# Side-chain changes in an antibody Fv modelled against ribosomal protein eL30

A helical arginine, offering both a positive charge and a long hydrocarbon stem, is the most distinctive residue of this site on large ribosomal subunit protein eL30 from Thermococcus celer. Basic side chains, an acidic helix and several loops surround it. Every structure and every effect on binding described here comes from computation, with no experiment behind it.

Target sequence: MVDFAFELRKAQDTGKIVMGARKSIQYAKMGGAKLIIVARNARPDIKEDIEYYARLSGIPVYEFEGTSVELGTLLGRPHTVSALAVVDPGESRILALGGKE

Starting Fv: VH: QVQLQQSGPRLVRPSQTLSLTCAISGDSVSNTDAEWSWIRQSPSRGLEWLGRTSYFGRWRNDYAVSVKSRITVNPDTSRNQFTLQLNSVTPEDTALYYCARIFYDEPDDVWTGFDYWGQGTLVTVSS VL: QSALTQPASVSGSPGQSITISCTGTSSNIGDGYGVNWYQQHPDKAPKVLLYEVNRRPSGVSSRFSGSKSGNTASLTISGLQAEDQADYHCSSDTNSKAYVFGGGTKLTVL

The predicted pose of the binder on its target:
């Protein structure tokens, strides 16, 4: 069992993540992310685009069971985060959320 | 300064098509950070969102379920405008019609509310 | 029937604070979608006051504030002034790509 909050913060502190709906779609489209994480209440059109392009690029997508407000809070941000791209997991085990390697 | 200027007929017969135009100045209909909507207002039903067009890598259109079978919203990049077509109108489509913009605030990953509105066009549907 | 429920009217005296509620469902406000508030004076288009529950656009007075709990969002107007007399509408995104509005609240300044 992966502790999502702990591993996400570890990835943020020791790796590289890119936040935002539009940036996450761009990373799904062009490659360069190892995992895309999407909030449960992200707009349906954002989710559809992420899932479509991530599938084409072979990037796993994980749906966080909380809201974009909760995801922003976990990242220490004063705003919503509807989606993010994990570019470098660093010392985290966050990539385990993408299922089987 | 963003401004939305509406035009179109004010009287439409039942069963005809209601057509309105929203001309944009100070922004582009293809601005990837914007979404362009039609909204109507009547005393009995208040404000109703009808549909939108937006561009991000491709054009997208989304419509309210209540009108989805009758509505089309089209962008026109050459004239920097977007249009509403509502087919098969009835007197229940009598309303004050507005066009409006939503903007995506990328740093905060949030869509604004409708921050710019057209002046409104009162459309009456009657014989 | 409006998808979001607002009181039909509220009133207050100059200098008071008033609150207008906006109650939705689990498919909109209750699922964490942003809530927006609009002020509409007679014969004018609506003007956005707040978006994403509590964010104020540039030029909107800090007397307007917002909050949300569960399925209910609230607009609070502090230091009520005569020019605040208007209709107030709430809106939300939904899980179906649509926007929905409340029925509107008429604010009377006494």
């Amino acid at each position: 069992m992966v502790d999502f909050a702990f591993e996400l913060r570890k990835a943020q502190d020791t790796g590289k993540i890119v936040m935002g709906a539009r940036k996450s779609i761009q990373y799904a489209k062009m490659g360069g992310a190892k995992l895309i994480i999407v909030a449960r209440n992200a707009r349906p059109d954002i989710k559809e685009d992420i899932e479509y392009y991530a599938r084409l690029s072979g990037i796993p997508v994980y749906e966080f069971e909380g809201t974009s407000v909760e995801l922003g809070t976990l990242l220490g941000r004063p705003h919503t985060v509807s989606a993010l791209a994990v570019v470098d997991p660093g010392e985290s085990r966050i990539l385990a959320l993408g299922g089987k390697e | 300064q963003v401004q939305l200027q509406q035009s179109g007929p004010r009287l439409v017969r039942p069963s005809q098509t209601l057509s309105l135009t929203c001309a944009i100045s100070g922004d582009s209909v293809s601005n990837t950070d914007a979404e362009w909507s039609w909204i109507r207002q009547s005393p009995s039903r208040g404000l109703e969102w009808l549909g939108r067009t937006s561009y991000f890598g491709r054009w997208r259109n989304d419509y309210a379920v209540s009108v989805k079978s009758r509505i089309t919203v089209n962008p026109d990049t050459s004239r920097n405008q977007f249009t509403l077509q509502l087919n098969s109108v009835t007197p229940e489509d009598t309303a004050l019609y507005y066009c409006a913009r939503i903007f995506y605030d990328e740093p905060d990953d949030v869509w604004t509310g409708f921050d710019y509105w057209g002046q409104g066009t009162l459309v009456t549907v009657s014989s | 029937q409006s998808a979001l429920t607002q009181p039909a009217s509220v009133s207050g005296s100059p200098g008071q604070s008033i609150t207008i509620s906006c109650t939705g469902t689990s498919s909109n406000i209750g699922d964490g979608y942003g809530v927006n508030w609009y002020q509409q004076h007679p014969d004018k288009a609506p003007k956005v006051l707040l978006y994403e529950v509590n964010r104020r656009p540039s030029g909107v007075s800090s007397r307007f504030s917002g909050s949300k709990s569960g399925n209910t969002a609230s607009l609070t107007i502090s230091g009520l002034q005569a020019e605040d007399q208007a209709d107030y509408h709430c809106s939300s995104d939904t899980n179906s790509k649509a926007y929905v509005f409340g029925g509107g609240t008429k604010l009377t300044v006494l």

Numbering is sequential along each chain. Antibody residues carry the prefix VH or VL, and unprefixed residues belong to the target. Each mutant is compared with the parent sequence, meaning the best design up to that point.

## 1. VL Ser96Met and VL Lys97Met

Predicted binding is reduced. In the parent sequence, VL Lys97 lies against Pro44 and Asp45 and forms a salt bridge with Glu48, while VL Ser96 grazes Pro44. Neither methionine keeps a steady contact, and the Fv docks differently. Losing the charge pair may contribute, but the changes are not tested separately.

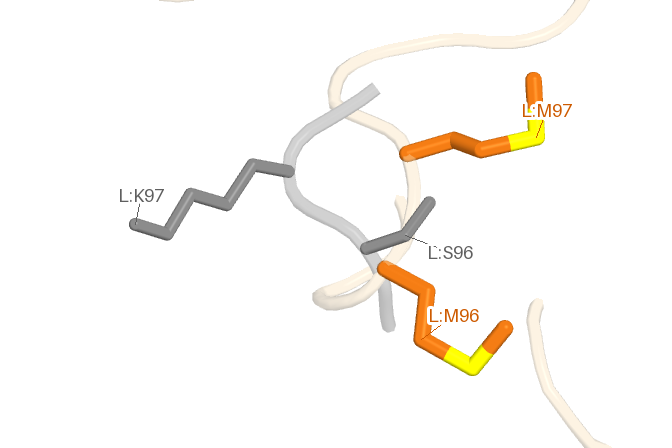
VL Lys97Met and VL Ser96Met, with the old binder overlaid on the new pose, old side chains gray and new ones orange; target residues, blue in close-ups, are too distant to appear. The close-ups each come from a single predicted structure, whose polar contacts are dashed; the text goes by what most predictions agree on, which may be fewer bonds.

## 2. VH Phe56His and VH Asp108Glu

This mutant scores far below the parent sequence. VH Phe56 originally rests on Arg22 and Ile25, and VH Asp108 on His79. In the altered pose they roughly trade places: the histidine hydrogen-bonds to Thr73 and the Arg77–His79 backbone, while the glutamate pairs with Arg22. These new polar contacts apparently do not compensate for the original arrangement.

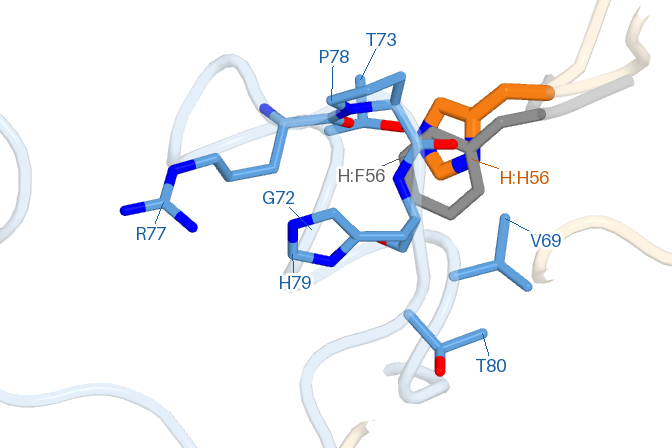
VH Phe56His near Thr73, Arg77, Pro78 and His79, with the old binder overlaid on the new pose.

## 3. VH Tyr104Leu and VL Lys97Ala

The modelled interaction gets much weaker. The changes remove an aromatic ring from Arg22 and a positive charge from Glu48. The mutant cannot be placed reliably on the target, so its new contacts are unknown.

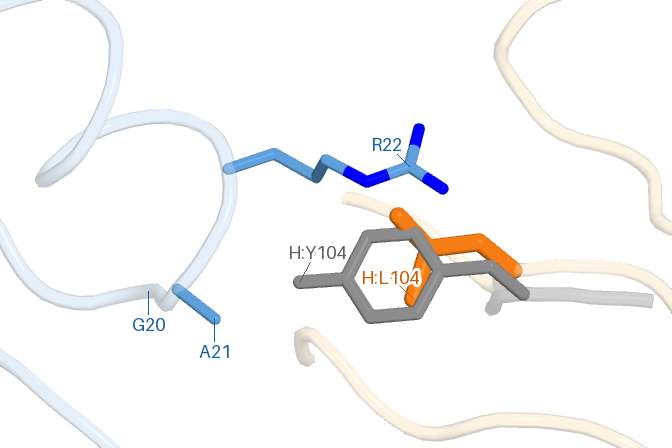
VH Tyr104Leu beside Gly20, Ala21 and Arg22.

## 4. VH Asp108Glu and VL Asp31Gly

The mutant slightly outperforms the parent sequence in silico, and both changes are carried forward. VH Glu108 still leans on His79 but lacks the aspartate's backbone hydrogen bond. VL Gly31 gives up a salt bridge to Arg40 and a backbone hydrogen bond to Asn41, only brushing those residues. The contacts do not explain the small gain.

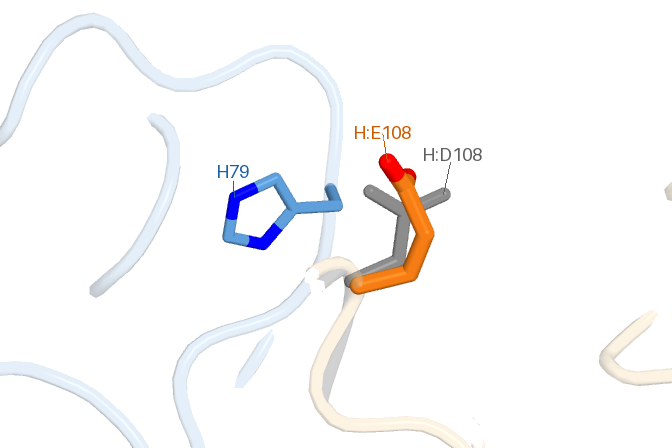
VH Asp108Glu beside His79.

## 5. VH Tyr104Phe and VL Ser96Asn

Predicted binding is greatly reduced, and no dependable pose emerges. In the parent sequence, VH Tyr104 covers Arg22 and hydrogen-bonds to the Ala21 backbone, whereas VL Ser96 merely skims Pro44. Phenylalanine keeps the ring without the hydroxyl, which suggests a role for that group, although the asparagine could also be responsible.

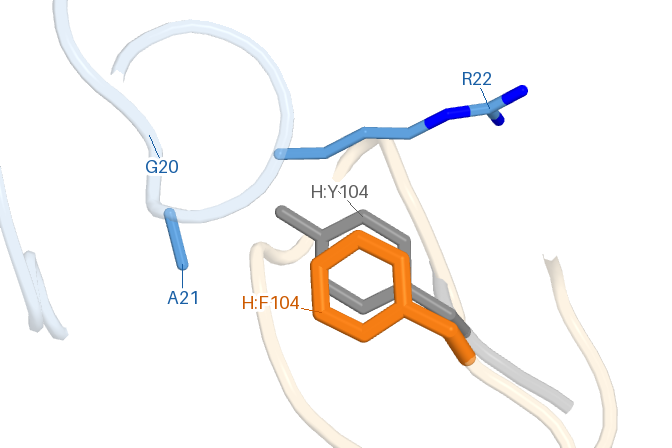
VH Tyr104Phe beside Gly20, Ala21 and Arg22.

## 6. VH Asp33Tyr and VH Arg60Asn

This mutant is predicted to bind much more weakly. VH Asp33 pairs with Arg22 in the parent sequence, and VH Arg60 with Asp49. Neutral replacements probably spoil the charge match to the basic and acidic parts of the site, but the resulting pose is too uncertain to interpret.

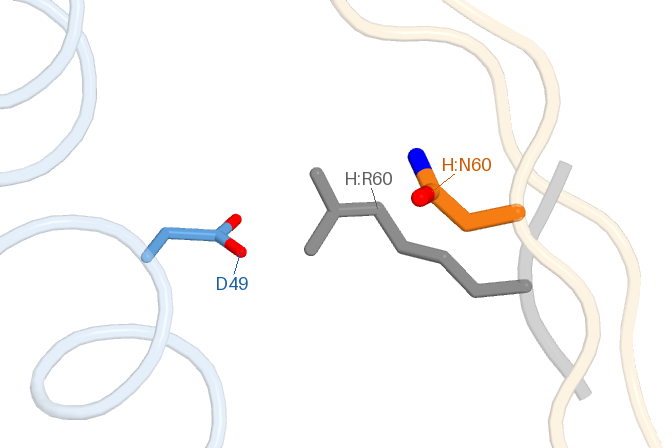
VH Arg60Asn beside Asp49.

## 7. VH Phe56Leu and VH Glu108Gly

The pair underperforms badly in silico and leaves the docking unresolved. Leucine lacks the flat ring that VH Phe56 sets against Arg22 and Ile25. Glycine removes the side chain lying on His79 and may loosen CDR-H3. Either could account for the loss.

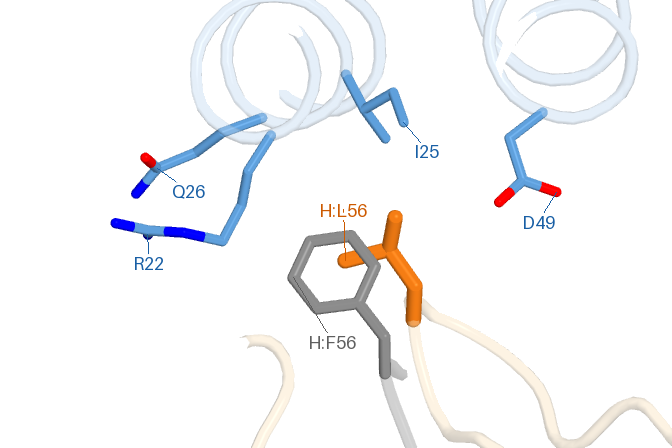
VH Phe56Leu among Arg22, Ile25, Gln26 and Asp49.

## 8. VH Glu108Thr and VL Gly31Asp

The mutant scores far below the parent sequence. Locally, VH Thr108 keeps the His79 packing and adds a backbone hydrogen bond, while VL Asp31 regains its Arg40 salt bridge. Elsewhere, however, VH Asp33 loses Arg22, VH Asp109 loses its bond to Thr80, and VH Trp111 leaves Ile46. VH Asp62 also approaches the like-charged Asp45. These costs seem to outweigh the contacts gained.

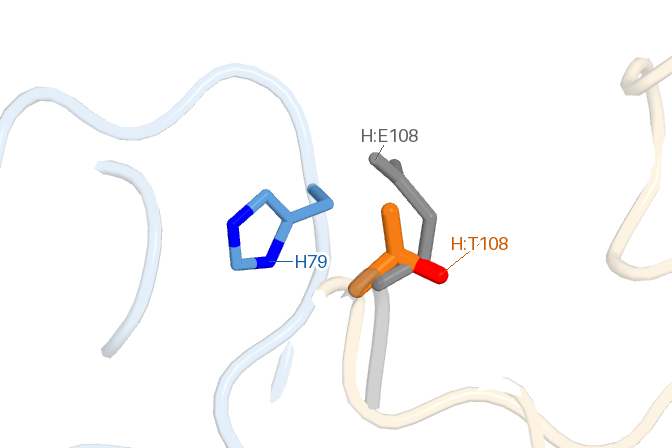
VH Glu108Thr beside His79.

## 9. VH Arg60Lys and VL Glu52Asn

Predicted binding is essentially unchanged, and the parent sequence stays. VH Lys60 preserves the salt bridge to Asp49 and also reaches Asp45, while VL residue 52 only grazes Thr80 in either form. Positive charge at VH 60 therefore appears to matter more than the particular shape of arginine.

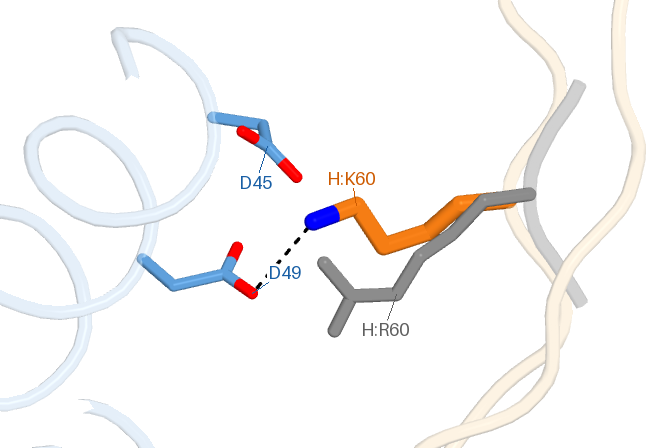
VH Arg60Lys beside Asp45 and Asp49.

## 10. VH Arg60Asn and VL Gly31Leu

The modelled interaction gets far weaker, with no trustworthy placement of the Fv. Asparagine again removes the charge facing Asp49, consistent with a need for a basic residue there. Leucine also adds bulk where VL Gly31 passes Arg40 and Asn41, so the cause remains ambiguous.

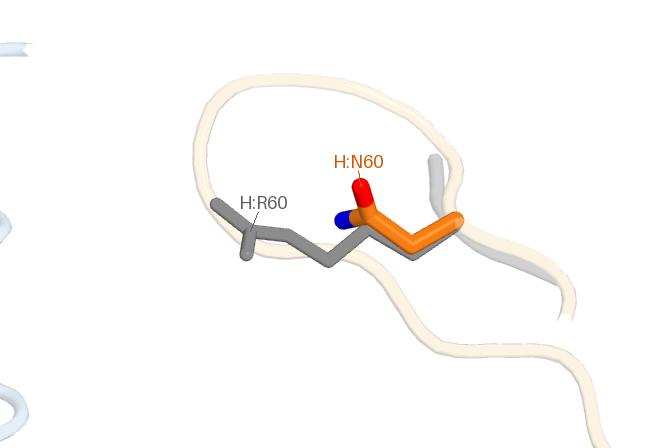
VH Arg60Asn, with the old binder overlaid on the new pose and no target residue near enough to draw.

## 11. VH Asp109Asn and VL Arg55Leu

This mutant scores about level with the parent sequence and is not retained. VH Asp109 sits on Gly20 and hydrogen-bonds with Ala21, Thr80 and Ser82, whereas the asparagine rests on Met19 in a different pose. VL Leu55 loses the arginine's faint contact with Pro78–Thr80. The contacts do not explain why losing so extensive a network costs so little.

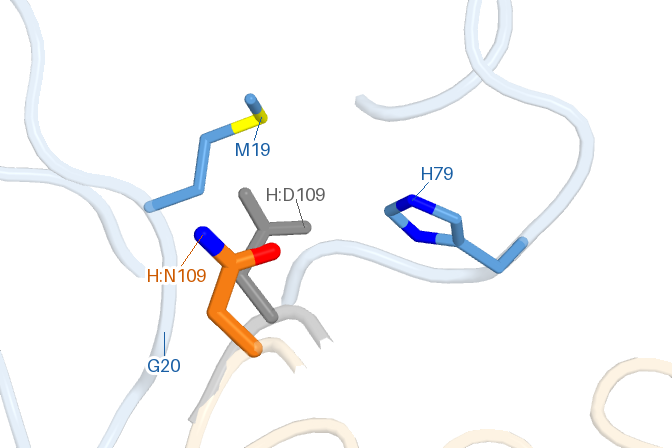
VH Asp109Asn near Met19, Gly20 and His79, with the old binder overlaid on the new pose.

## 12. VH Tyr104Phe and VH Trp111Glu

Predicted binding is sharply reduced, and the complex has no reliable geometry. VH residue 104 again loses its hydroxyl, and the indole lying across Arg43 and Ile46 gives way to a carboxylate. Glutamate could in principle pair with Arg43, but is probably a poor partner for the nonpolar Ile46.

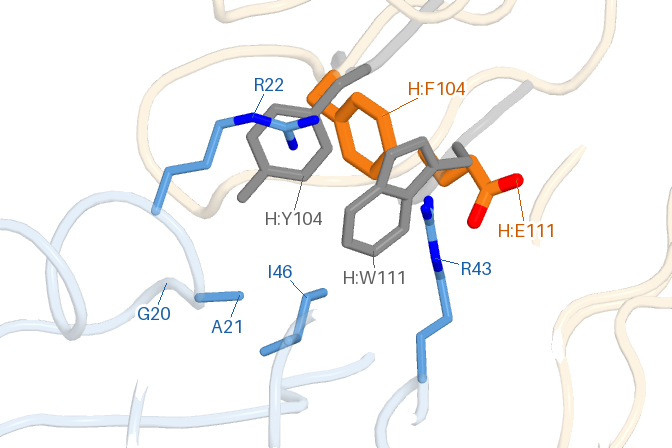
VH Tyr104Phe and VH Trp111Glu with Gly20, Ala21, Arg22, Arg43 and Ile46.

## 13. VH Phe56His and VL Arg55Gln

The mutant underperforms in silico. VH His56 hydrogen-bonds to Arg22 in place of the phenylalanine's packing against Arg22 and Ile25. VL Gln55 loses the light contact with Pro78–Thr80, and VH Glu108 comes away from His79. Reduced packing in either region may underlie the decline.

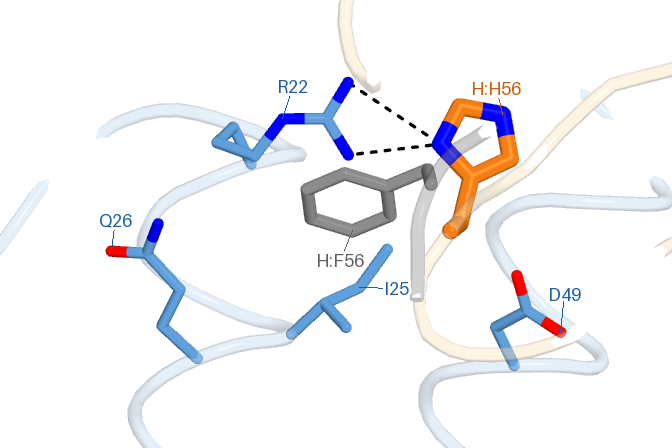
VH Phe56His among Arg22, Ile25, Gln26 and Asp49.

## 14. VH Phe56His and VL Asp93Tyr

This mutant is predicted to bind more tightly and becomes the parent sequence. VL Asp93 scarcely reaches Arg43, whereas the tyrosine lies against Arg43 and Pro44 and hydrogen-bonds to Asp45. VL Tyr33 also settles onto Arg43 and Pro44, and VH Glu106 gains a salt bridge to Arg22. VH His56 leaves Arg22 and Ile25 and only brushes Lys29 and Tyr53.

The tyrosine is the likelier contributor, since its ring suits the proline and the arginine stem while its hydroxyl suits the nearby acid. No mutant isolates it, however.

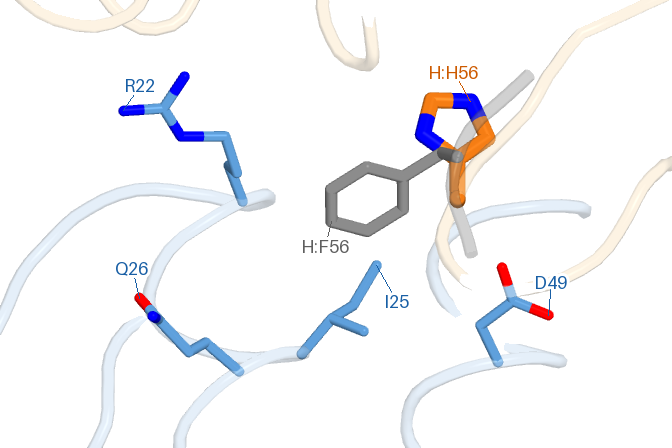
VH Phe56His with Arg22, Ile25, Gln26 and Asp49.

## 15. VH Tyr104Leu and VL Tyr93Asp

The mutant scores far below the parent sequence and cannot be docked with confidence. VH Tyr104 covers Arg22 and bonds to the backbone of Ala21 and Arg22, while VL Tyr93 engages Arg43–Asp45. Replacing both presumably strips ring packing and hydrogen bonding from separate patches at once.

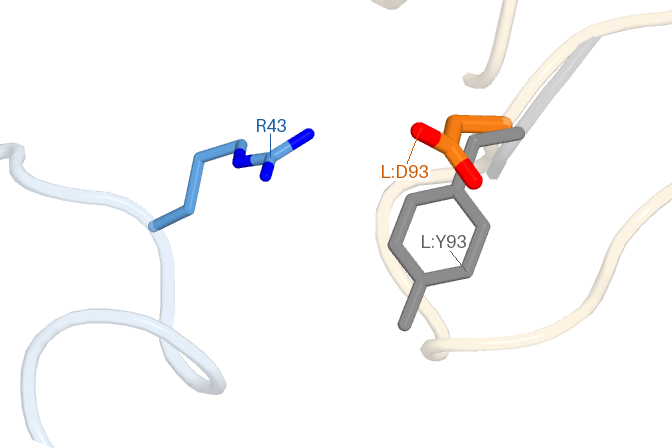
VL Tyr93Asp near Arg43, with the old binder overlaid on the new pose.

## 16. VH Thr32Arg and VH Trp111Ala

The modelled interaction gets much weaker. VH Thr32 lightly touches Arg22, but its replacement brings positive charge close to Lys29. VH Ala111 hardly reaches Arg43 and abandons Ile46. Hydrogen bonds from VH Tyr104 to Ala21 and Arg22, and from VH Asp109 to Thr80, also disappear. Repulsion and a less well-seated CDR-H3 plausibly outweigh gains such as a salt bridge between VH Arg52 and Asp45.

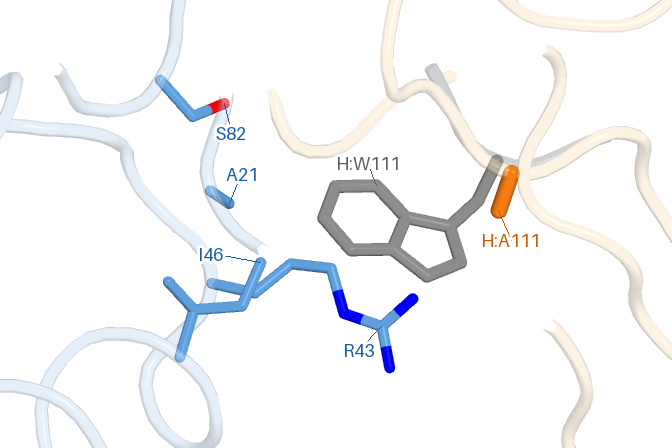
VH Trp111Ala among Ala21, Arg43, Ile46 and Ser82.

## 17. VH Gly57Leu and VL Val53Asp

Predicted binding is slightly improved, and both changes are kept. Where glycine only skims Lys29, VH Leu57 lies against Lys29 and Tyr53, whose stem and ring offer nonpolar surface. VL residue 53 makes no steady contact in either form, so the leucine is the more plausible, though unproven, source of the gain. Elsewhere, VH His56 settles on Arg22 and Ile25, and VH Glu108 gains a backbone hydrogen bond to Thr80, while VH Glu106 releases Arg22.

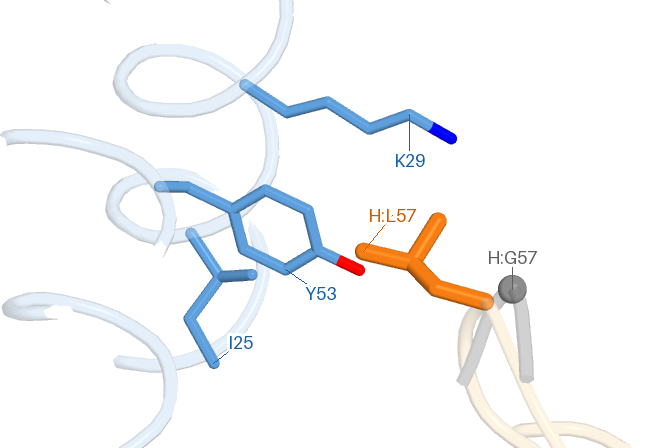
VH Gly57Leu beside Ile25, Lys29 and Tyr53.

## 18. VH Glu106Asp and VL Lys97Ala

Predicted binding is about unchanged, and neither change is adopted. The shorter VH Asp106 keeps the salt bridge to Lys23. VL Ala97 still touches Asp45 but loses Pro44 and Glu48. New salt bridges from VH Glu35 to Arg22 and from VH Arg52 to Asp45 may offset this and the lost pairing of VH Asp33 with Arg22. The lysine thus appears dispensable in this background.

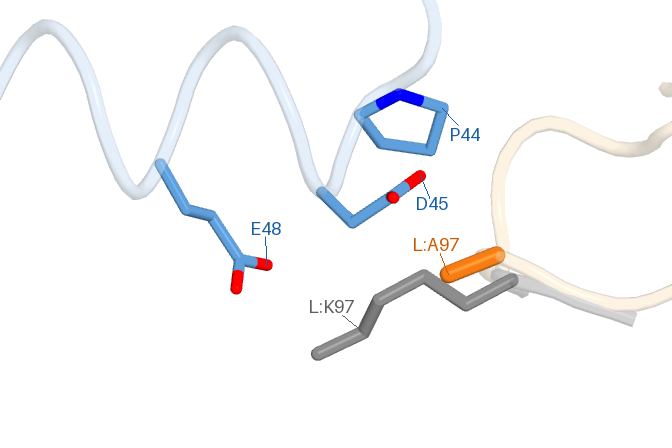
VL Lys97Ala beside Pro44, Asp45 and Glu48.

## The resulting design and the site's preferences

The best design overall is mutant 17, which scores far above the starting Fv and has a confidently modelled interface. It carries VH Phe56His, VH Gly57Leu, VH Asp108Glu, VL Asp31Gly, VL Val53Asp and VL Asp93Tyr.

Final Fv: VH: QVQLQQSGPRLVRPSQTLSLTCAISGDSVSNTDAEWSWIRQSPSRGLEWLGRTSYHLRWRNDYAVSVKSRITVNPDTSRNQFTLQLNSVTPEDTALYYCARIFYDEPEDVWTGFDYWGQGTLVTVSS VL: QSALTQPASVSGSPGQSITISCTGTSSNIGGGYGVNWYQQHPDKAPKVLLYEDNRRPSGVSSRFSGSKSGNTASLTISGLQAEDQADYHCSSYTNSKAYVFGGGTKLTVL

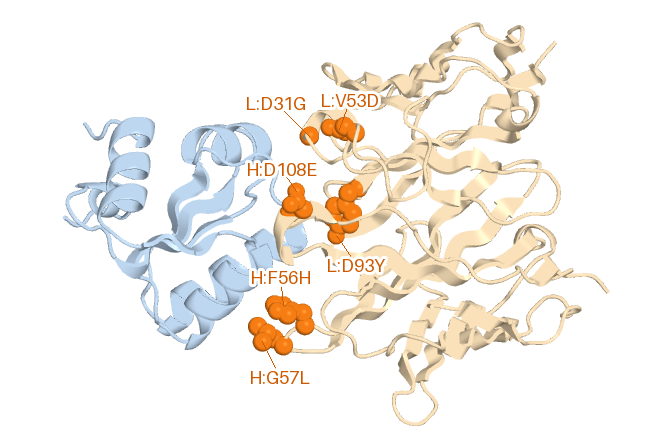
The whole final complex, with the target pale blue, the binder pale orange and side chains that differ from the start as orange spheres.

Because every mutant combines changes, preferences at single positions are inferences. The predictions chiefly favor large aromatic side chains against the target's arginines: tyrosine at VH 104 on Arg22 and the Ala21 backbone, tryptophan at VH 111 across Arg43 and Ile46, and tyrosine at VL 93 along Arg43–Asp45. A ring at VH 56 suits Arg22 and Ile25, although histidine's showing depends on its accompanying change, and leucine at VH 57 extends the packing to Lys29 and Tyr53.

Around this core, the predictions favor complementary charge: arginine or lysine at VH 60 for Asp49, an acid at VH 106 for Lys23, and probably aspartate at VH 33 near Arg22. Glutamate at VH 108, beside His79, is mildly preferred together with glycine at VL 31. VH Asp109 and VL Lys97 are well connected, yet each can be replaced in at least one setting at little predicted cost.

The models argue against shrinking the core aromatics, removing the VH Tyr104 hydroxyl, neutralizing VH 60 or placing positive charge near Lys29. They also disfavor gaining a local salt bridge at the expense of contacts across the rest of the interface.